User: The target is the rRNA maturation RNase YbeY from the FCB group.

Target sequence: MESDKPPHGSSDPSVEFVLDRPASELKNLELIVQEMIKGAVEFIICDPGIMKVLNSRWRKINRPTDVLTFDLSSDEDRYPAGVVYVDGRMAPPLTEVLERVFHGYLHLCGWTHDTEKDAEEMNARTQALVREAVEITEKEYS

Starting minibinder: RRRRRMSRALFERYSPEDQAILDEIEELAEKIFEDGDLTFDEDDPDYVELQRLAQEYGLEEMAGAIFFRVLVAKN

Folding the sequences together gives this model.
Amino acid sequence: MESDKPPHGSSDPSVEFVLDRPASELKNLELIVQEMIKGAVEFIICDPGIMKVLNSRWRKINRPTDVLTFDLSSDEDRYPAGVVYVDGRMAPPLTEVLERVFHGYLHLCGWTHDTEKDAEEMNARTQALVREAVEITEKEYS
Amino acid sequence: RRRRRMSRALFERYSPEDQAILDEIEELAEKIFEDGDLTFDEDDPDYVELQRLAQEYGLEEMAGAIFFRVLVAKN
């Protein structure tokens, strides 16, 4: 019996960063992102460079990318579902990680950058989300 | 055997039949990346079979997500 949202339980956001480095450095990031988003979305922060090699081989995309998304939603979903892979450069600044996370999330929400105007709007929304996350960090974890 | 490789919320969205196919796809991906190599041969029978299963059952995006997750987990 597939869900009509909002069902109780498993339809709530599930944010988990999978990273080959100390999770304590990213714990607050996980909590902040989980507060800000909806949907069954998983974020995987992986080692530097892996994304570019795999993106060119799997997706055949010739452009460098720090974010790779797999949209797993269906027409019946009210919230996004998918996986976002984020290039986890050694010791990246929090804002850079958040930019990649929210960029991938917005793709799952249906945002595009097919035109320059769409790209500008998507970037502006990404930066607004990053700013909000920074504000939450300063108020709740400082 | 799974170490939180796939979110429970994402996996549970699939029927039991599709979940069984996704398990087979994951096993194939584990064979492809057995040595943790970032490269793979597109003619590898395991890769060909993985793609065939994904196409036959309409699971291409999830297969891709699993494929990348296995590679990340092995490196």
């Amino acid at each position: 019996m597939e869900s009509d949202k909002p069902p109780h339980g498993s339809s709530d956001p599930s944010v988990e960063f999978v990273l080959d480095r100390p999770a304590s450095e990213l714990k607050n990031l996980e909590l902040i992102v989980q507060e800000m988003i909806k949907g069954a979305v998983e974020f995987i922060i992986c080692d530097p460079g892996i994304m570019k090699v795999l993106n060119s081989r799997w997706r055949k995309i010739n452009r460098p990318t720090d974010v790779l998304t797999f949209d797993l939603s269906s027409d019946e979903d009210r919230y996004p579902a998918g996986v976002v892979y984020v290039d986890g450069r050694m010791a990246p600044p929090l804002t850079e990680v958040l930019e990649r996370v929210f960029h991938g999330y917005l793709h799952l929400c249906g945002w595009t950058h097919d035109t320059e105007k769409d790209a500008e709007e998507m970037n502006a929304r990404t930066q607004a989300l990053v700013r909000e996350a920074v504000e939450i960090t300063e108020k709740e974890y400082s | 055997r799974r170490r939180r490789r796939m979110s429970r919320a994402l996996f549970e969205r699939y029927s039991p039949e599709d979940q069984a196919i996704l398990d087979e796809i994951e096993e194939l991906a584990e064979k492809i990346f057995e040595d943790g190599d970032l490269t793979f041969d597109e003619d590898d029978p395991d890769y060909v079979e993985l793609q065939r299963l994904a196409q036959e059952y309409g699971l291409e995006e999830m297969a891709g997500a699993i494929f990348f997750r296995v590679l990340v987990a092995k490196n």

All complexes here are modeled and all binding outcomes predicted, with nothing measured. What does Met6Tyr/Glu12Tyr/Tyr14Leu do to the binder?

Reply: It is predicted to weaken binding. The original residues made little target contact, and the variant has no reliable pose, so the cause is unclear.

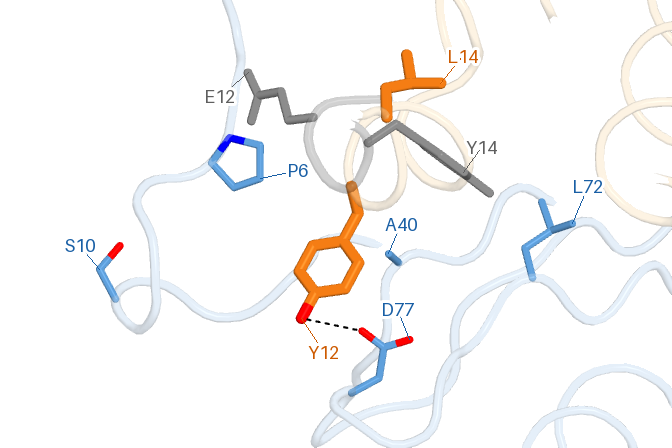
Glu12Tyr/Tyr14Leu near target Ala40, Leu72 and Asp77, with old side chains gray, new ones orange and target residues blue. The close-ups each come from a single predicted structure, whose polar contacts are dashed; the text goes by what most predictions agree on, which may be fewer bonds.

User: Back on the starting design, what about Arg5Trp/Ala65Leu?

Reply: Predicted binding weakens. Neither residue at binder position 5 holds a contact. Ala65, in helix 4, sits against target Phe70 and Val83 and hydrogen-bonds to Tyr85's backbone. Leucine adds target Leu72, but its own bond to Tyr85 and binder Arg69's both disappear, suggesting that bulk displaces the helix.

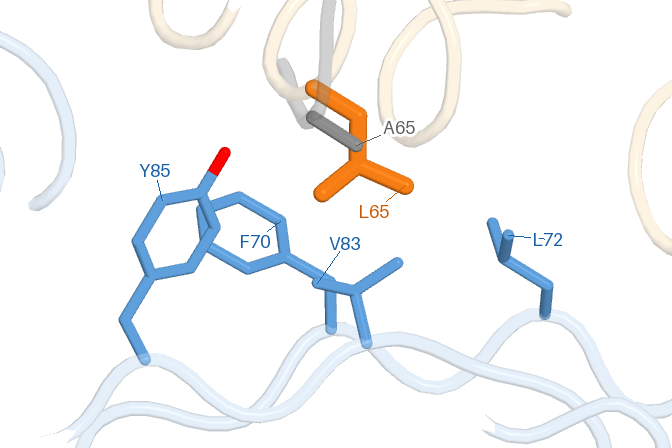
Ala65Leu with target Phe70, Leu72, Val83 and Tyr85.

User: And Leu10Val?

Reply: This swap is predicted to weaken binding. Leu10, in helix 1, reaches target Ala40, Glu42, Leu72, Ala81 and Gly82. Valine keeps only Leu72, probably because it is too short.

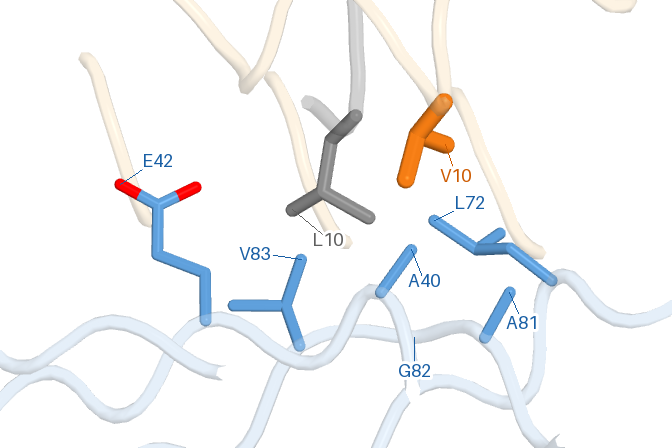
Leu10Val with target Ala40, Glu42, Leu72 and Ala81.

User: How does Arg4Lys/Phe68Trp fare?

Reply: Predicted binding is about the same, so the start remains the best design so far. Lysine loses the salt bridge to target Glu16. Tryptophan keeps phenylalanine's contacts with target Leu54, Trp58, Phe70 and Tyr85 and adds Val53, so a larger ring appears to fit.

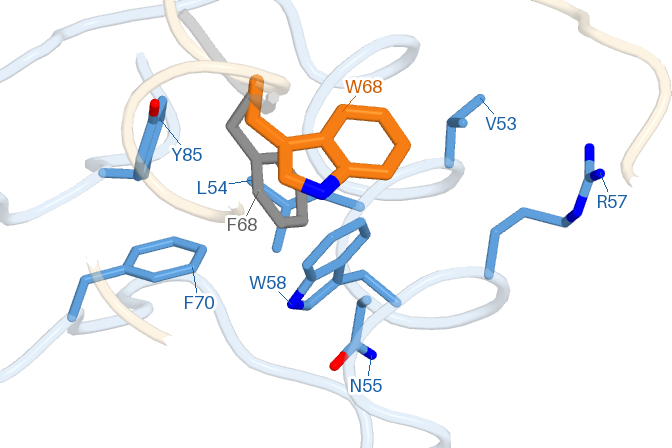
Phe68Trp with target Val53, Leu54, Trp58, Phe70 and Tyr85.

User: What about Glu12Pro/Phe67Met/Arg69Gln?

Reply: The model predicts weaker binding. Met67 adds target Leu54 to the Trp58 contact, but neutral Gln69 loses arginine's salt bridge to target Glu42 and its contact with Ile44. Pro12 makes no steady contact, yet may distort helix 1, as nearby binder Ser7 and Arg13 lose hydrogen bonds.

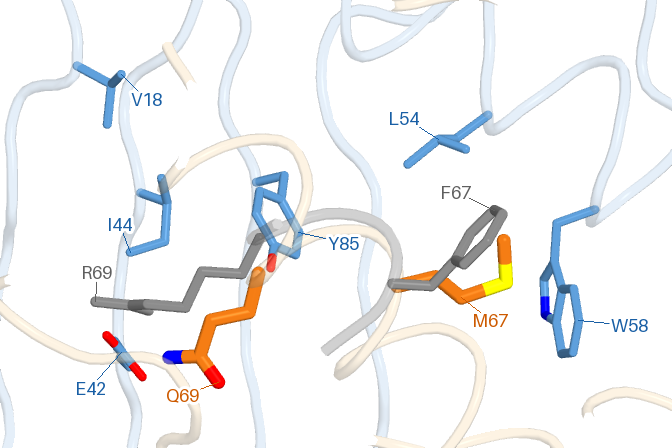
Arg69Gln/Phe67Met with target Glu42, Ile44, Leu54 and Trp58.

User: And Leu38Thr/Glu42Ile/Gly64Tyr?

Reply: Binding is predicted to stay roughly level. Position 38 remains peripheral, while Tyr64 lies against target Trp58, Arg59 and Phe70, where glycine offered little. Ile42 gives up the salt bridge to target Lys60, so gains and losses may cancel.

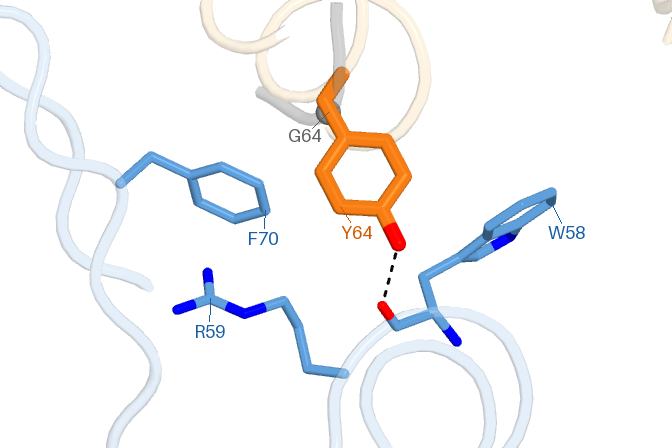
Gly64Tyr with target Trp58, Arg59 and Phe70.

User: What does Tyr14Met/Ala65Gly do?

Reply: It is predicted to weaken binding sharply, leaving no dependable pose. Tyr14 only grazed target Leu72. Glycine removes the methyl facing target Phe70 and Val83 and may loosen helix 4, though neither swap is isolated.

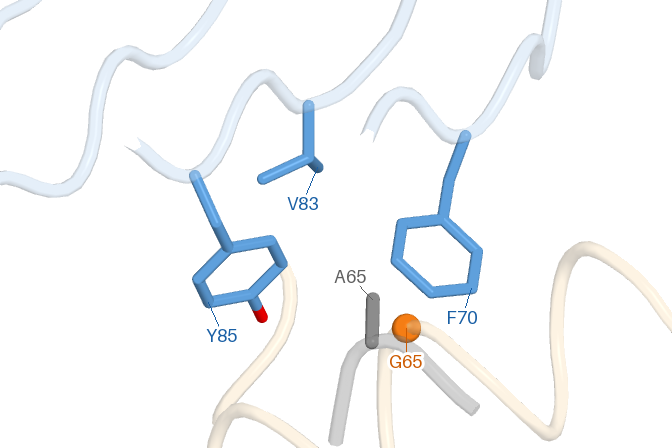
Ala65Gly with target Phe70, Val83 and Tyr85.

User: How about Ser7Arg/Phe67Leu/Phe68Ile?

Reply: Weaker binding is predicted. Arg7 loses serine's hydrogen bond to target Glu42. Leu67 still meets target Trp58, but Ile68 no longer does, perhaps lacking a ring's reach. Either loss could matter.

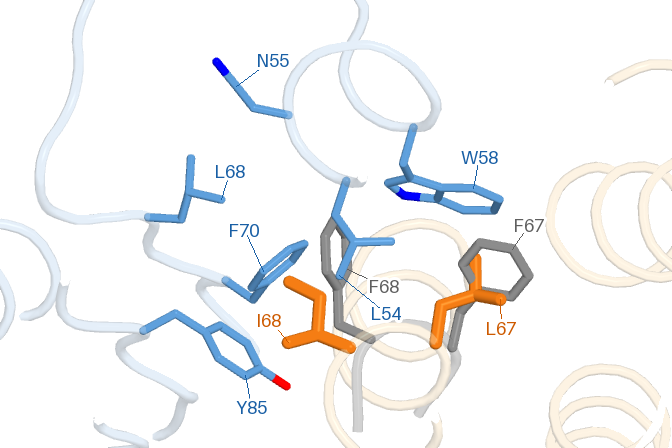
Phe68Ile/Phe67Leu with target Leu54, Trp58, Phe70 and Tyr85.

User: And Met6Tyr/Ala9Phe?

Reply: Predicted binding hardly changes. Tyr6, like methionine, only brushes target Glu42. Phe9 reaches past alanine to rest on target Ser14, Ala40 and Val41, but binder Leu10 loses target Ala81 and Gly82, possibly offsetting that.

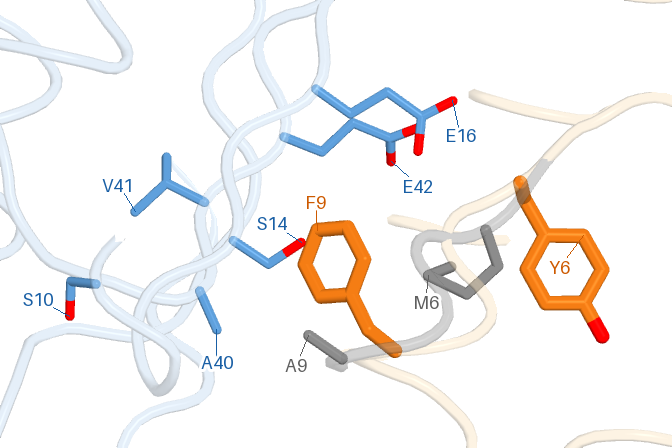
Ala9Phe/Met6Tyr with target Ser14, Ala40, Val41 and Glu42.

User: What about Met6Leu?

Reply: This trial is predicted to strengthen binding, giving a new best design so far. Where methionine skimmed target Glu42, leucine settles on Val83, a plausible hydrophobic anchor for this loop. Binder Glu61 also gains a hydrogen bond to target Asp71's backbone. Binder Arg4's salt bridge disappears, so it seems dispensable.

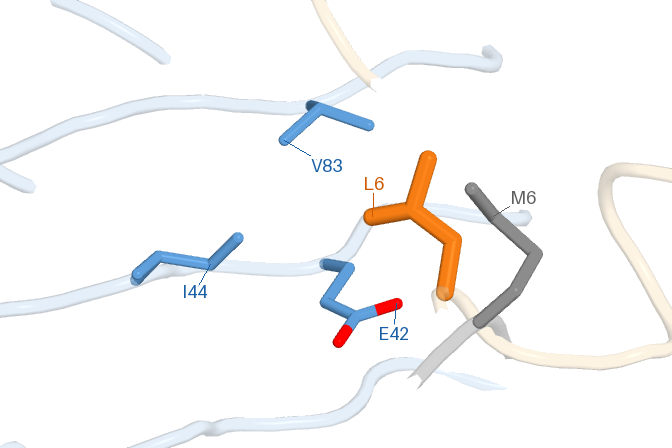
Met6Leu with target Glu42, Ile44 and Val83.

User: Building on that, what does Glu42Asn/Asn75Gln do?

Reply: Predicted binding strengthens, and both swaps carry forward. Binder loop residue 42 trades salt bridges with target Arg57 and Lys60 for a hydrogen bond to Arg57. Gln75 touches target Ile50, as asparagine did. These contacts don't explain the gain.

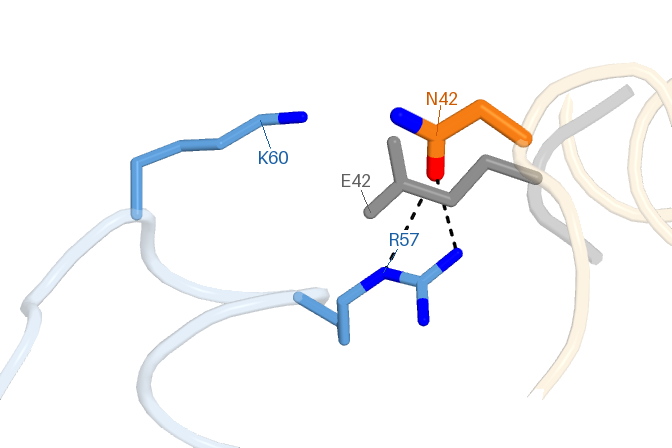
Glu42Asn with target Arg57 and Lys60.

User: And Leu6Met/Met62His?

Reply: The pair is predicted to weaken binding greatly. Restoring methionine at position 6 removes the contact with target Val83. His62 still touches target Leu72, but puts a polar ring against a greasy side chain. Both could contribute.

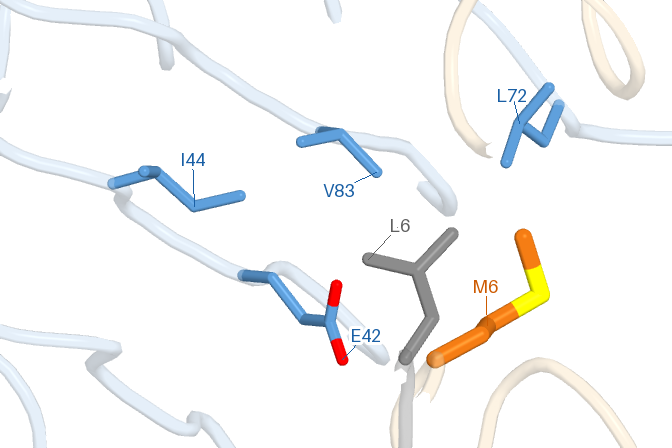
Leu6Met with target Glu42, Leu72 and Val83.

User: How does Glu61Met/Leu71Asn fare?

Reply: Far weaker binding is predicted. Met61 lies against target Phe70, Asp71 and Leu72, but cannot form glutamate's salt bridge to Arg59 or hydrogen bond to Asp71. Polar Asn71 keeps target Leu54 and loses Ile50. Each probably mismatches its surroundings.

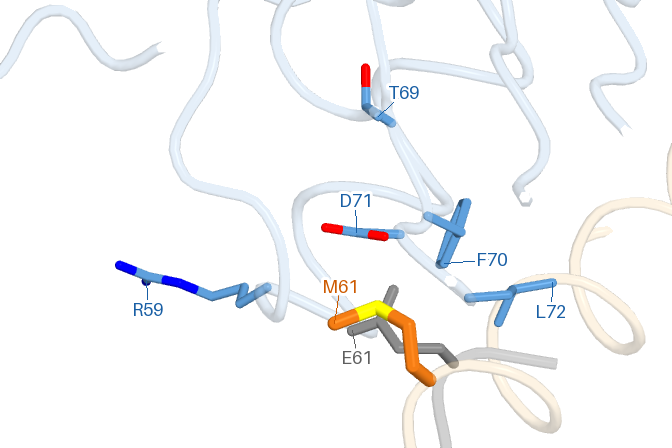
Glu61Met with target Arg59, Phe70, Asp71 and Leu72.

User: What about Glu61Tyr/Phe67Met/Phe68Leu?

Reply: Predicted binding weakens steeply, and no trustworthy pose emerges. The swaps remove the charge facing target Arg59 and two rings beside target Leu54 and Trp58, but their effects cannot be separated.

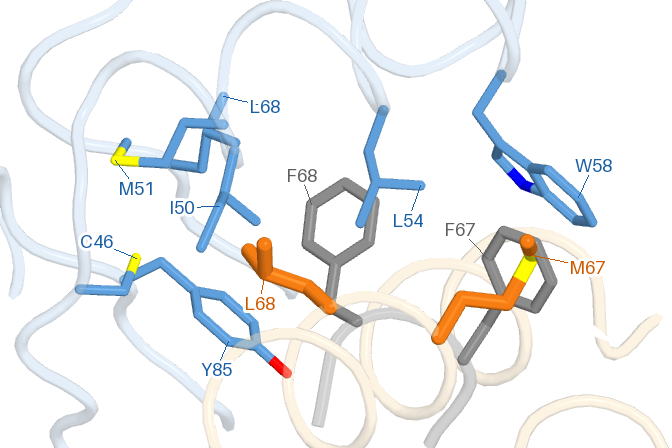
Phe68Leu/Phe67Met with target Leu54, Trp58 and Tyr85.

User: And Met62His alone?

Reply: It is predicted to weaken binding greatly, so it could account for the earlier pair's result. The contact with target Leu72 persists, while binder Leu6 slips off target Val83. A flexible, nonpolar side chain probably fits here better.

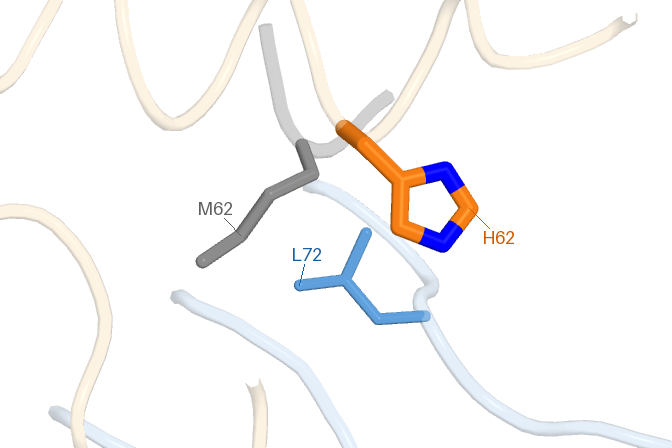
Met62His with target Leu72.

User: What does Ala63Asp do?

Reply: The prediction is much weaker binding. Both residues touch target Trp58, but with aspartate, binder Leu50 and Gln51 lose that ring and binder Glu61 loses its hydrogen bond. A charge probably disrupts this hydrophobic cluster.

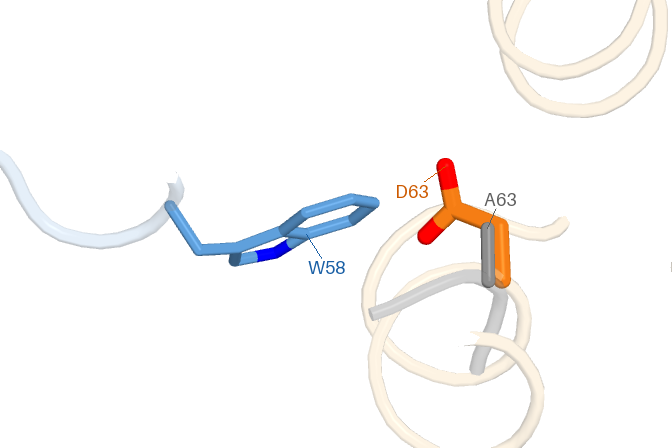
Ala63Asp with target Trp58.

User: And Ala9Lys/Phe67Leu/Phe68Tyr?

Reply: Together they are predicted to strengthen binding, and all are kept. Lys9 reaches target Ser11 and Ala40 and hydrogen-bonds to Ser14, which alanine scarcely met. Leu67 preserves the contacts with target Leu54 and Trp58. Tyr68 retains phenylalanine's contacts, adds target Met51, and hydrogen-bonds to Asn55 and the Leu54 and Asn55 backbones. Its hydroxyl may help, but no swap is isolated.

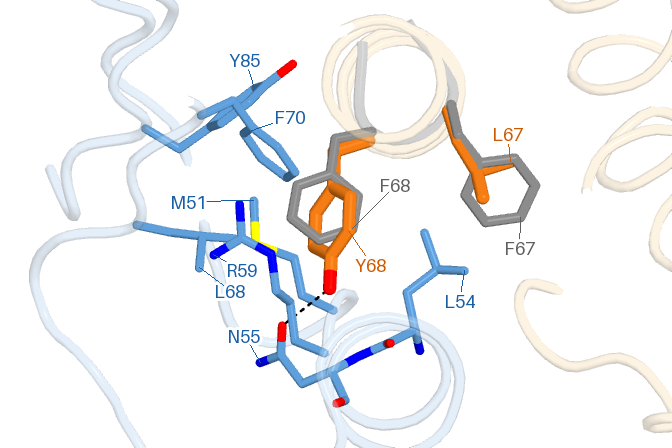
Phe68Tyr/Phe67Leu with target Met51, Leu54, Asn55 and Tyr85.

User: Which design is best overall?

Reply: The one carrying Met6Leu/Ala9Lys/Glu42Asn/Phe67Leu/Phe68Tyr/Asn75Gln, which has a confidently modeled interface and is predicted to bind far more strongly than the start.

Final sequence: RRRRRLSRKLFERYSPEDQAILDEIEELAEKIFEDGDLTFDNDDPDYVELQRLAQEYGLEEMAGAILYRVLVAKQ

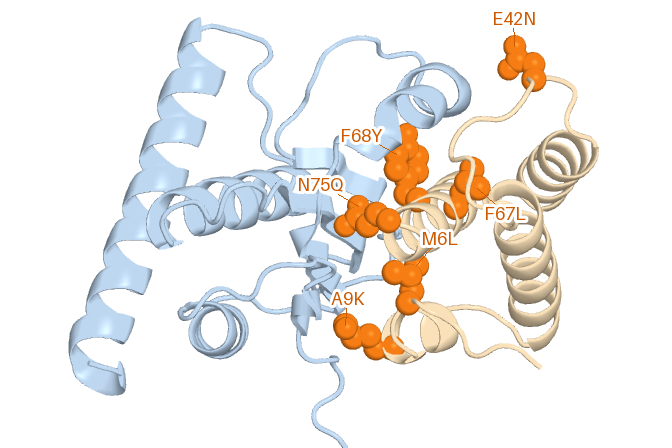
The final complex, with target pale blue, binder pale orange and side chains that differ from the start as orange spheres.

User: What does this target want from a binder?

Reply: The predictions favor a helix covering target Leu54, Trp58, Phe70 and Tyr85. On the binder, that means an aromatic at 68, with tyrosine offering extra hydrogen bonds, alanine at 63 and 65, and nonpolar side chains at 62, 67 and 71. Binder Glu61 and Arg69 pair with opposite target charges, while Leu6 and Leu10 cover the strands around target Val83 and Ala40.

The clearest things to avoid are valine at 10, histidine at 62 and aspartate at 63. Combined swaps also argue, less firmly, against resizing Ala65, removing the ring at 68 or neutralizing Glu61.